Side-chain swaps in a minibinder for a DUF4259 protein

The target was the DUF4259 domain-containing protein from Actinomycetes.

Target sequence: MNTPMEATRSAVAQVWQGVLDGTISRDEAHRWAAPWVEGDSGVEDPMTNSGLQHLHGFDLVWVDDARTTVRHGGGGLPAHTRTDVQQAFAAWRTACDSYDADPAGYLRRVKAAALAALSEESR

Starting binder: SFGNKELSEEEKKEIVKEMIVESLLKSPPTGPAGGIPMLHILSQELVKLAIKEGYSKESLEKAAKILKRWLPKAYSAVVEELERSQ

Folding the sequences together gives this model.
């Protein structure tokens, strides 16, 4: 299956489903998302960017037995199980609906949660 | 700032936190499985932005060691991206 040429919500969903169906490898999903994630993407939709970030990370594997360090690609224990990928897809679709219902409110909640989590990390 | 003094440990930590928040607003996390990959990806973006704004790789490596204590998975991502950059 050929991957889409544009980074849209439907393209993200298509590639994600392809990973779950086994028609797109994790390395292929990473490479497809990389131009937008690693470059200056120009994608305005935060939820499309969120999906691209997930796809970019599905090829991560643990480098060490203590599971403190990851790398892209290669052999190793995947950082994400298939169940992780499946649950993340469902959550992303739900989040897209929540964002579309109230974009500003959704982003305010993301900021508040991020600041709370970063405060806990600093303790 | 650039060219004058090396940033303090607290200044580096605050800059990284601000960059993480800005990146999360641009690409909000959306699920329980997102912690490691989302933070990893965001750390790569933060490294690229910081280099673009003129922070040295050496300063970023020192800041990354501070991250290791608090955000060890982000530390992995920063080290990997610094190795990719040149």
């Amino acid at each position: 299956m050929n991957t889409p040429m544009e980074a849209t919500r439907s393209a993200v969903a298509q590639v994600w489903q392809g990973v779950l169906d086994g028609t797109i490898s994790r390395d292929e999903a990473h490479r497809w998302a990389a131009p937008w994630v690693e470059g200056d993407s120009g994608v305005e939709d935060p939820m499309t960017n969120s999906g691209l970030q997930h796809l970019h990370g599905f090829d991560l594997v643990w480098v060490d037995d203590a599971r403190t360090t990851v790398r892209h690609g290669g052999g190793g224990l995947p950082a994400h199980t298939r169940t992780d990928v499946q649950q993340a897809f469902a959550a992303w679709r739900t989040a897209c609906d929540s964002y579309d219902a109230d974009p500003a409110g959704y982003l305010r909640r993301v900021k508040a949660a991020a600041l709370a989590a970063l405060s806990e990390e600093s303790r | 700032s650039f060219g004058n003094k090396e940033l303090s440990e607290e200044e580096k930590k605050e800059i990284v936190k601000e960059m993480i928040v800005e990146s999360l607003l641009k690409s909000p996390p959306t699920g329980p499985a997102g912690g490691i990959p989302m933070l990893h990806i965001l750390s790569q973006e933060l490294v690229k932005l910081a280099i673009k704004e003129g922070y040295s790789k050496e300063s970023l490596e020192k800041a990354a060691k501070i991250l290791k204590r608090w955000l060890p998975k982000a530390y992995s991502a920063v080290v990997e991206e610094l190795e990719r950059s040149q």

All structures and effects on binding described here were computed, not measured.

Variant 1. T30K replaced a binder loop threonine that hydrogen-bonded to target His54 and lay against Trp92 and Ala95. The binder was predicted to rank below the reference (the best design so far, here the starting one). No reliable complex emerged, perhaps because a long, charged lysine fitted this partly nonpolar site poorly.

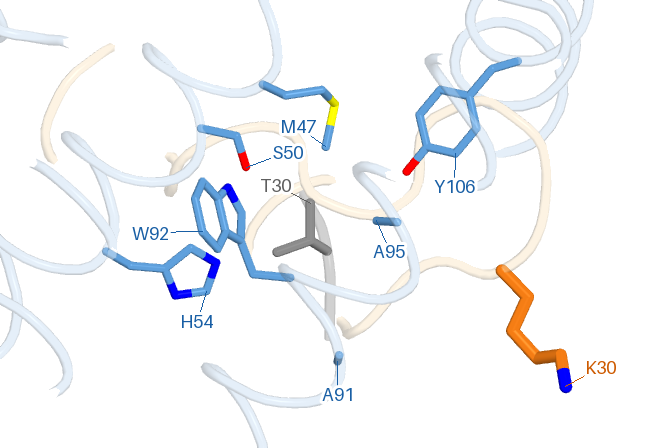
T30K is overlaid on the earlier pose near target His54, Trp92 and Ala95, with the old side chain gray, the new one orange and target residues blue. In every panel, a dashed line is a polar contact in that particular model; the text counts only contacts that most of the models share.

Variant 2. I41N changed an isoleucine in binder helix 2 that rested on target Gln53. Predicted binding strengthened, and this became the reference. Asn41 hydrogen-bonded to target Gln53 and His56, suggesting that an amide suited these polar neighbors better than a hydrocarbon.

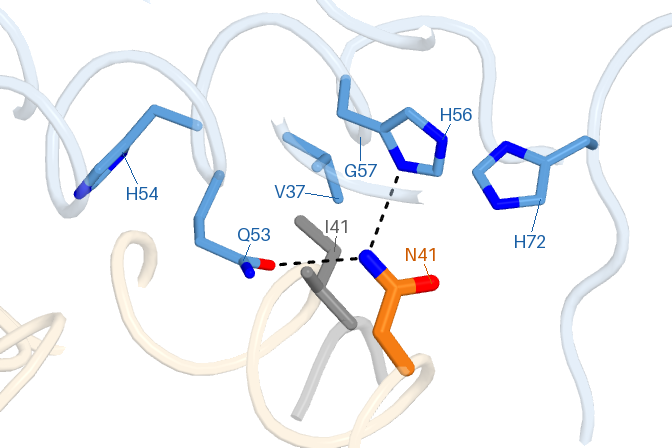
I41N is shown with target Gln53 and His56.

Variant 3. S27N, P37Q, K65E and S76K came together. Binder Ser27 had touched target Asn49, Pro37 had touched His54 and His80, Ser76 had hydrogen-bonded to the Thr68 backbone, and Lys65 had no stable partner. The swaps lowered predicted binding. The pose shifted: Asn27 reached target Gln53 and Gln37 hydrogen-bonded to His54, but the His80 and Thr68 contacts of positions 37 and 76 disappeared, possibly outweighing the gains.

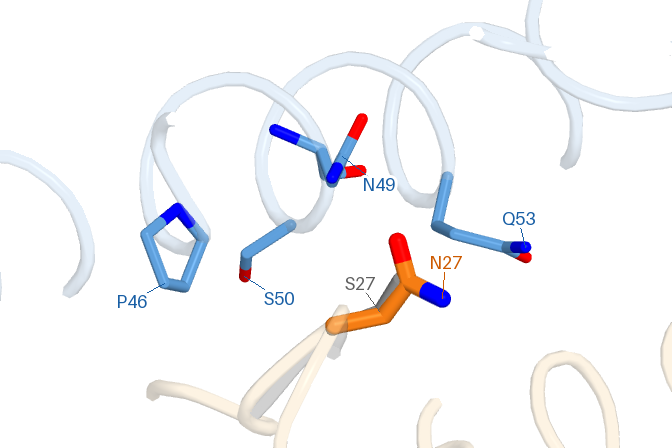
S27N is shown with target Asn49 and Gln53.

Variant 4. L25K, N41Y, I66V and K73A altered binder residues that met target Leu107, Val110 and Lys111 (Leu25), Gln53 and His56 (Asn41), Glu121 (Ile66) and Trp62 (Lys73). Together they greatly loosened the predicted grip, leaving no dependable pose. Placing a charge against a hydrophobic patch and removing the Asn41 amide were both plausible causes.

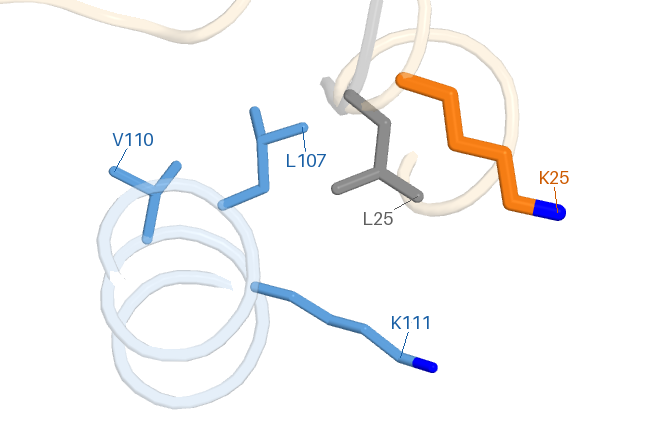
L25K is shown with target Leu107, Val110 and Lys111.

Variant 5. S27N alone enlarged the binder loop serine beside target Asn49. Binding was expected to fall. The complex could not be placed with confidence, and the serine's modest contact did not explain why.

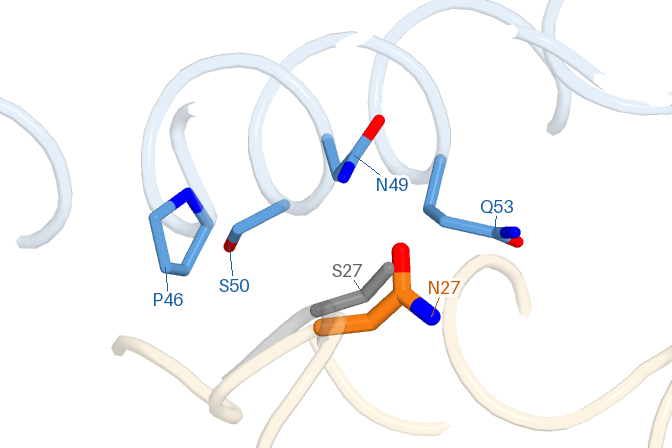
S27N is shown near target Asn49 and Ser50.

Variant 6. P28I, P29A, P37V and N41F were combined. Binder Pro28 had nestled among target Pro46, Met47, Tyr106 and Val110, with a backbone hydrogen bond to Ser50. Pro29 had grazed Tyr106, Pro37 had met His54 and His80, and Asn41 had bonded to Gln53 and His56. The binder was predicted to rank far below the reference, and its position was uncertain. Losing prolines may have relaxed the backbone, while phenylalanine could not replace the amide's hydrogen bonds.

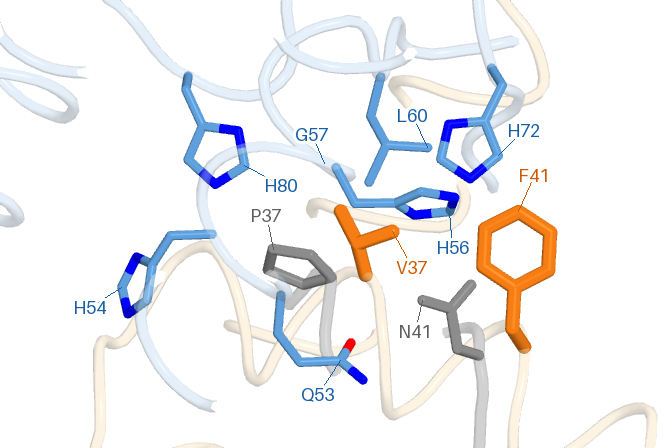
P37V and N41F are overlaid on the earlier pose near target Gln53, His54, His56 and His80.

Variant 7. K13D, S27A, P28E and N41H changed binder Lys13, which brushed target Ser122, along with Ser27 beside Asn49, Pro28 in its nonpolar niche and Asn41 at Gln53 and His56. Predicted binding weakened sharply, with no credible pose. A carboxylate in the proline's niche was a likely liability, though it was not tested separately.

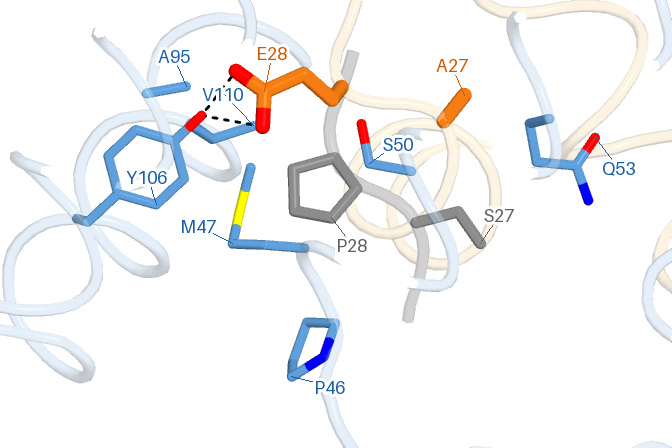
P28E and S27A are shown with target Pro46, Met47, Ser50, Tyr106 and Val110.

Variant 8. S27N was joined by A63M, W70F and P72A in binder helix 3. Ser27 had touched target Asn49, and Trp70 had lain on Ala114 and Ala117, while Ala63 and Pro72 had no lasting contacts. The set greatly raised predicted binding and became the reference. In a shifted pose, Phe70 met target Leu118 and Glu121, Asn27 added Ser50, and binder Ile36 settled on Trp62, Val70 and Ala79. Met63 and Ala72 stayed clear of the target. Since S27N alone had fared worse, the helix swaps probably mattered, perhaps by reseating helix 3, but none could be credited individually.

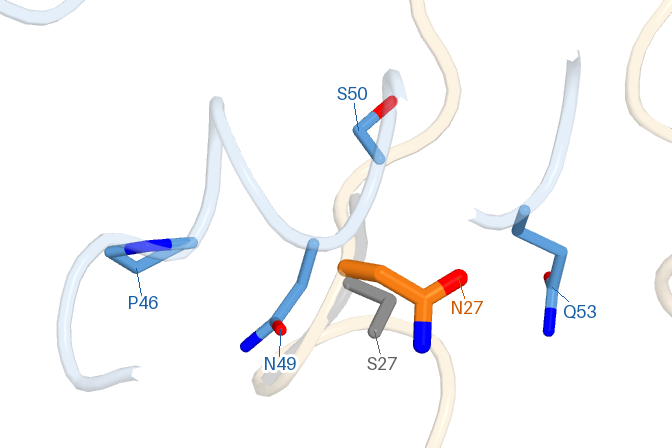
S27N is shown with target Pro46, Asn49, Ser50 and Gln53.

Variant 9. N27A, F70K, V78A and Q86R replaced binder residues touching target Asn49 and Ser50 (Asn27), Leu118 and Glu121 (Phe70), Val110, Ala113 and Ala114 (Val78), and Thr94 (Gln86). The predicted grip became far looser. Lys70 merely skimmed Glu121, Ala78 kept only Ala113, Ala27 kept only Asn49, and Arg86 found no steady partner. Thinner hydrophobic packing along helix 3 probably contributed.

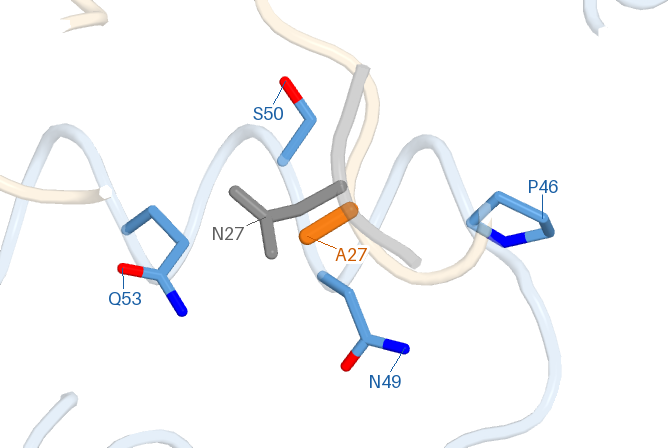
N27A is shown with target Asn49 and Ser50.

Variant 10. K26L, N27T, T30Y and F70K were applied. The binder's Lys26 backbone had bonded to target Asn49, Asn27 had touched Asn49 and Ser50, Thr30 had met Trp92 and Ala95, and Phe70 had met Leu118 and Glu121. Binding was expected to fall steeply, and no trustworthy pose was found. Tyrosine may have crowded the loop, and lysine was again an unlikely partner for target Leu118.

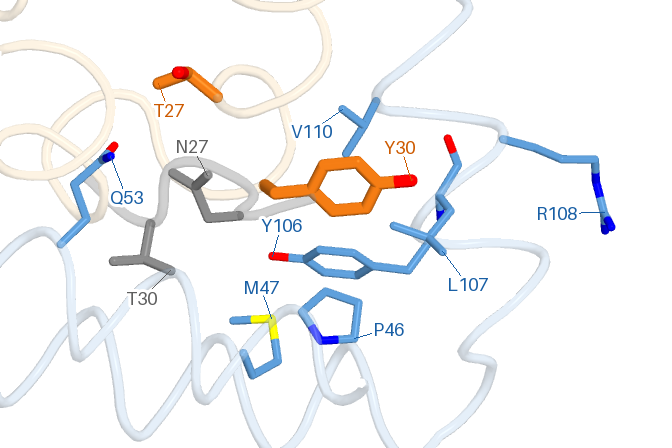
T30Y and N27T are overlaid on the earlier pose near target Pro46, Met47, Gln53 and Tyr106.

Variant 11. I20W enlarged a residue in binder helix 1 that leaned on target Leu118. The binder was predicted to rank far below the reference. Trp20 still touched Leu118, but in helix 3, Ala74 lost target Leu118, Val78 lost Val110, and Glu81 lost its backbone hydrogen bond to Arg109. The bulky ring apparently disturbed the seating of that helix.

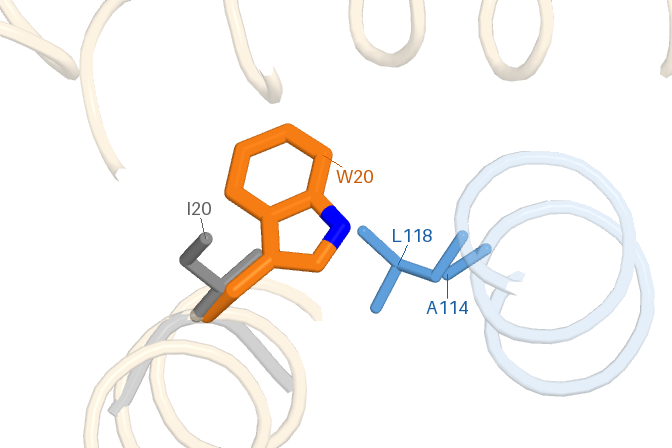
I20W is shown with target Ala114 and Leu118.

Variant 12. K26R changed the residue at the end of binder helix 1 whose backbone bonded to target Asn49. Predicted binding persisted about unchanged, and the reference was kept. Arg26 made the same bond, as was reasonable for a main-chain contact and a side chain of like charge.

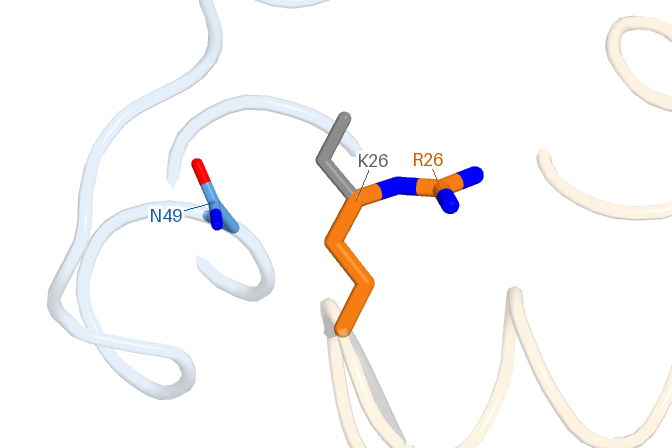
K26R is shown with target Asn49.

Variant 13. F70L replaced the binder ring lying on target Leu118 and Glu121. The swap left predicted binding essentially intact and was not adopted. Leu70 kept both contacts, and binder Lys73 gained a salt bridge to Glu121. Hydrophobic bulk seemed sufficient here, without aromaticity.

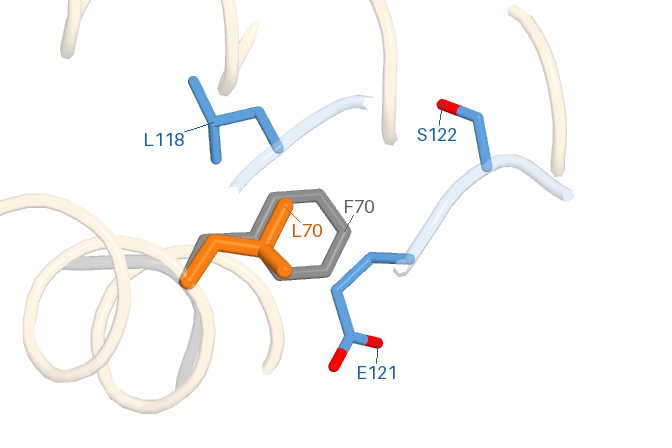
F70L is shown with target Leu118, Glu121 and Ser122.

Variant 14. L82Y changed a leucine in binder helix 3 that sat against target Tyr106 and Val110. The predicted grip stayed much the same, as did the reference. Tyr82 kept Tyr106, gave up Val110 and hydrogen-bonded to the Ala95 backbone, while binder Glu81 lost its salt bridge to Arg109. Gains and losses seemingly balanced.

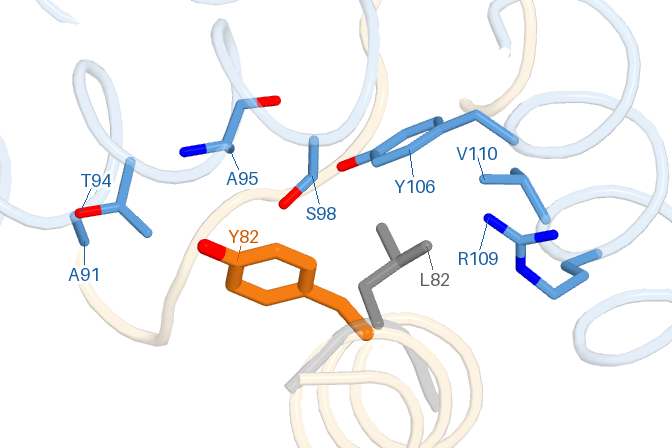
L82Y is shown with target Ala95, Tyr106, Arg109 and Val110.

Variant 15. K68R, R69Q, A74M and V78P all fell in binder helix 3. Lys68 had grazed target Thr68, Arg69 had formed a salt bridge with Glu121, Ala74 had touched Leu118, and Val78 had met Val110, Ala113 and Ala114. Binding was expected to drop sharply. The pose moved, and none of the new residues held a steady contact. Proline may have distorted the helix, methionine may have been too large, and glutamine lacked the charge for a salt bridge.

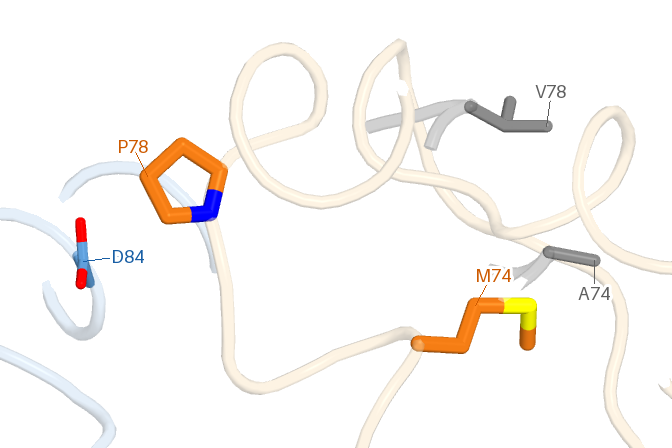
A74M and V78P are shown near target Asp84, with the old binder overlaid on the new pose.

Variant 16. K17M, P28L, P37F and V78I were combined. Binder Lys17 had touched target Leu118 and hydrogen-bonded to Ser122, Pro28 had met Pro46, Ser50 and Tyr106, Pro37 had met His80, and Val78 had met Val110, Ala113 and Ala114. The binder was predicted to rank far below the reference and had no well-defined pose. Every new residue was hydrophobic, suggesting that nonpolar bulk could not substitute for fit.

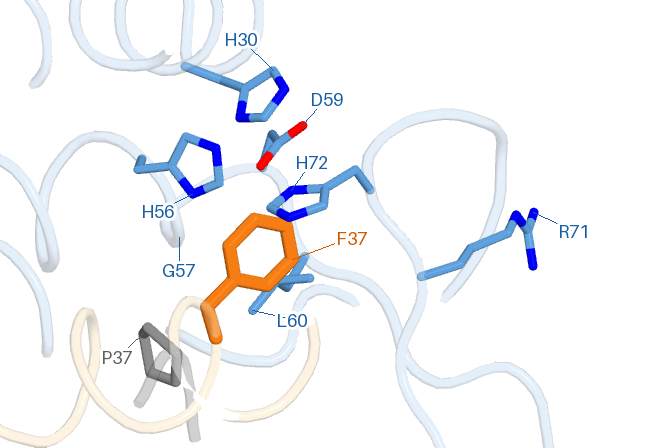
P37F is overlaid on the earlier pose near target His56, Gly57, Leu60 and His72.

Variant 17. K17E, P28T, I36T and K73R altered the binder's contacts with target Leu118 and Ser122 (Lys17), Pro46, Ser50 and Tyr106 (Pro28), Trp62, Val70 and Ala79 (Ile36), and Glu121 (Lys73). Predicted binding weakened greatly, and no convincing complex formed. Polar threonines at hydrophobic sites were a plausible cause, as was the charge reversal at position 17.

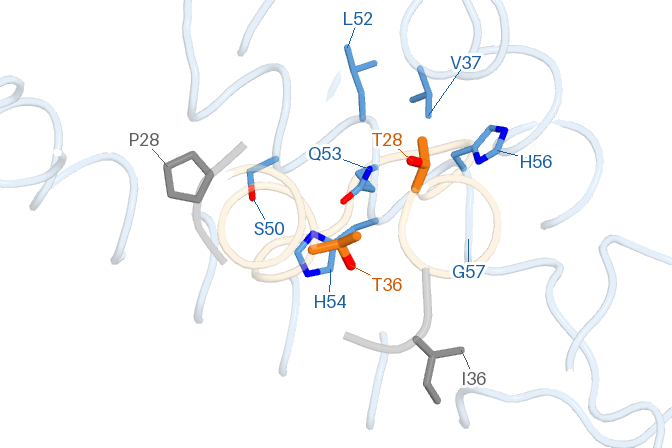
P28T and I36T are overlaid on the earlier pose near target Ser50, Gln53, His54 and His56.

The best design was variant 8, carrying S27N, I41N, A63M, W70F and P72A. It had a confidently modelled interface and was predicted to bind far better than the starting binder.

Final binder: SFGNKELSEEEKKEIVKEMIVESLLKNPPTGPAGGIPMLHNLSQELVKLAIKEGYSKESLEKMAKILKRFLAKAYSAVVEELERSQ

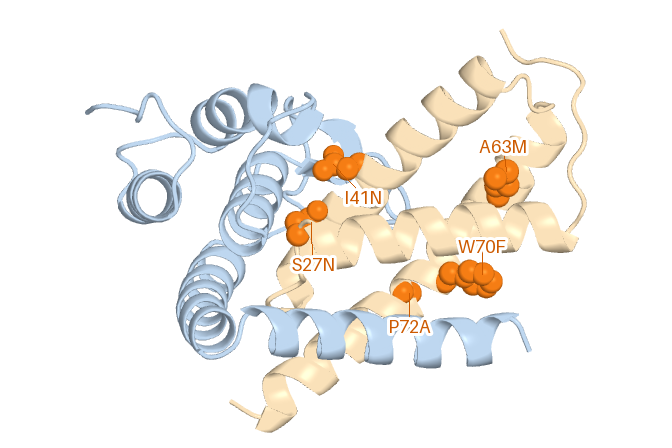
The final complex is shown with the target pale blue, the binder pale orange and the side chains that differ from the start as orange spheres.

The predictions favored closely fitted hydrophobic residues along the target helix from Leu107 to Leu118: binder Ile20, Leu25, Ala74 and Val78, with phenylalanine or leucine at 70 and leucine or tyrosine at 82. Binder Arg69 supplied a positive partner for target Glu121. In the loop, the favored design kept Pro28 against target Pro46 and Tyr106 and a small Thr30 against Trp92 and Ala95, while Asn27 was favored only alongside the helix 3 swaps. In helix 2, Ile36 covered target Trp62 and Val70. Asparagine was preferred to isoleucine at 41, although its hydrogen bonds were not among the final pose's contacts.

The clearest things to avoid were tryptophan at binder position 20 and lysine at 30, each unfavorable alone. The predictions also disfavored replacing Pro28 or Pro37, putting lysine at 25 or 70, and placing proline at 78, though that evidence came only from combined swaps.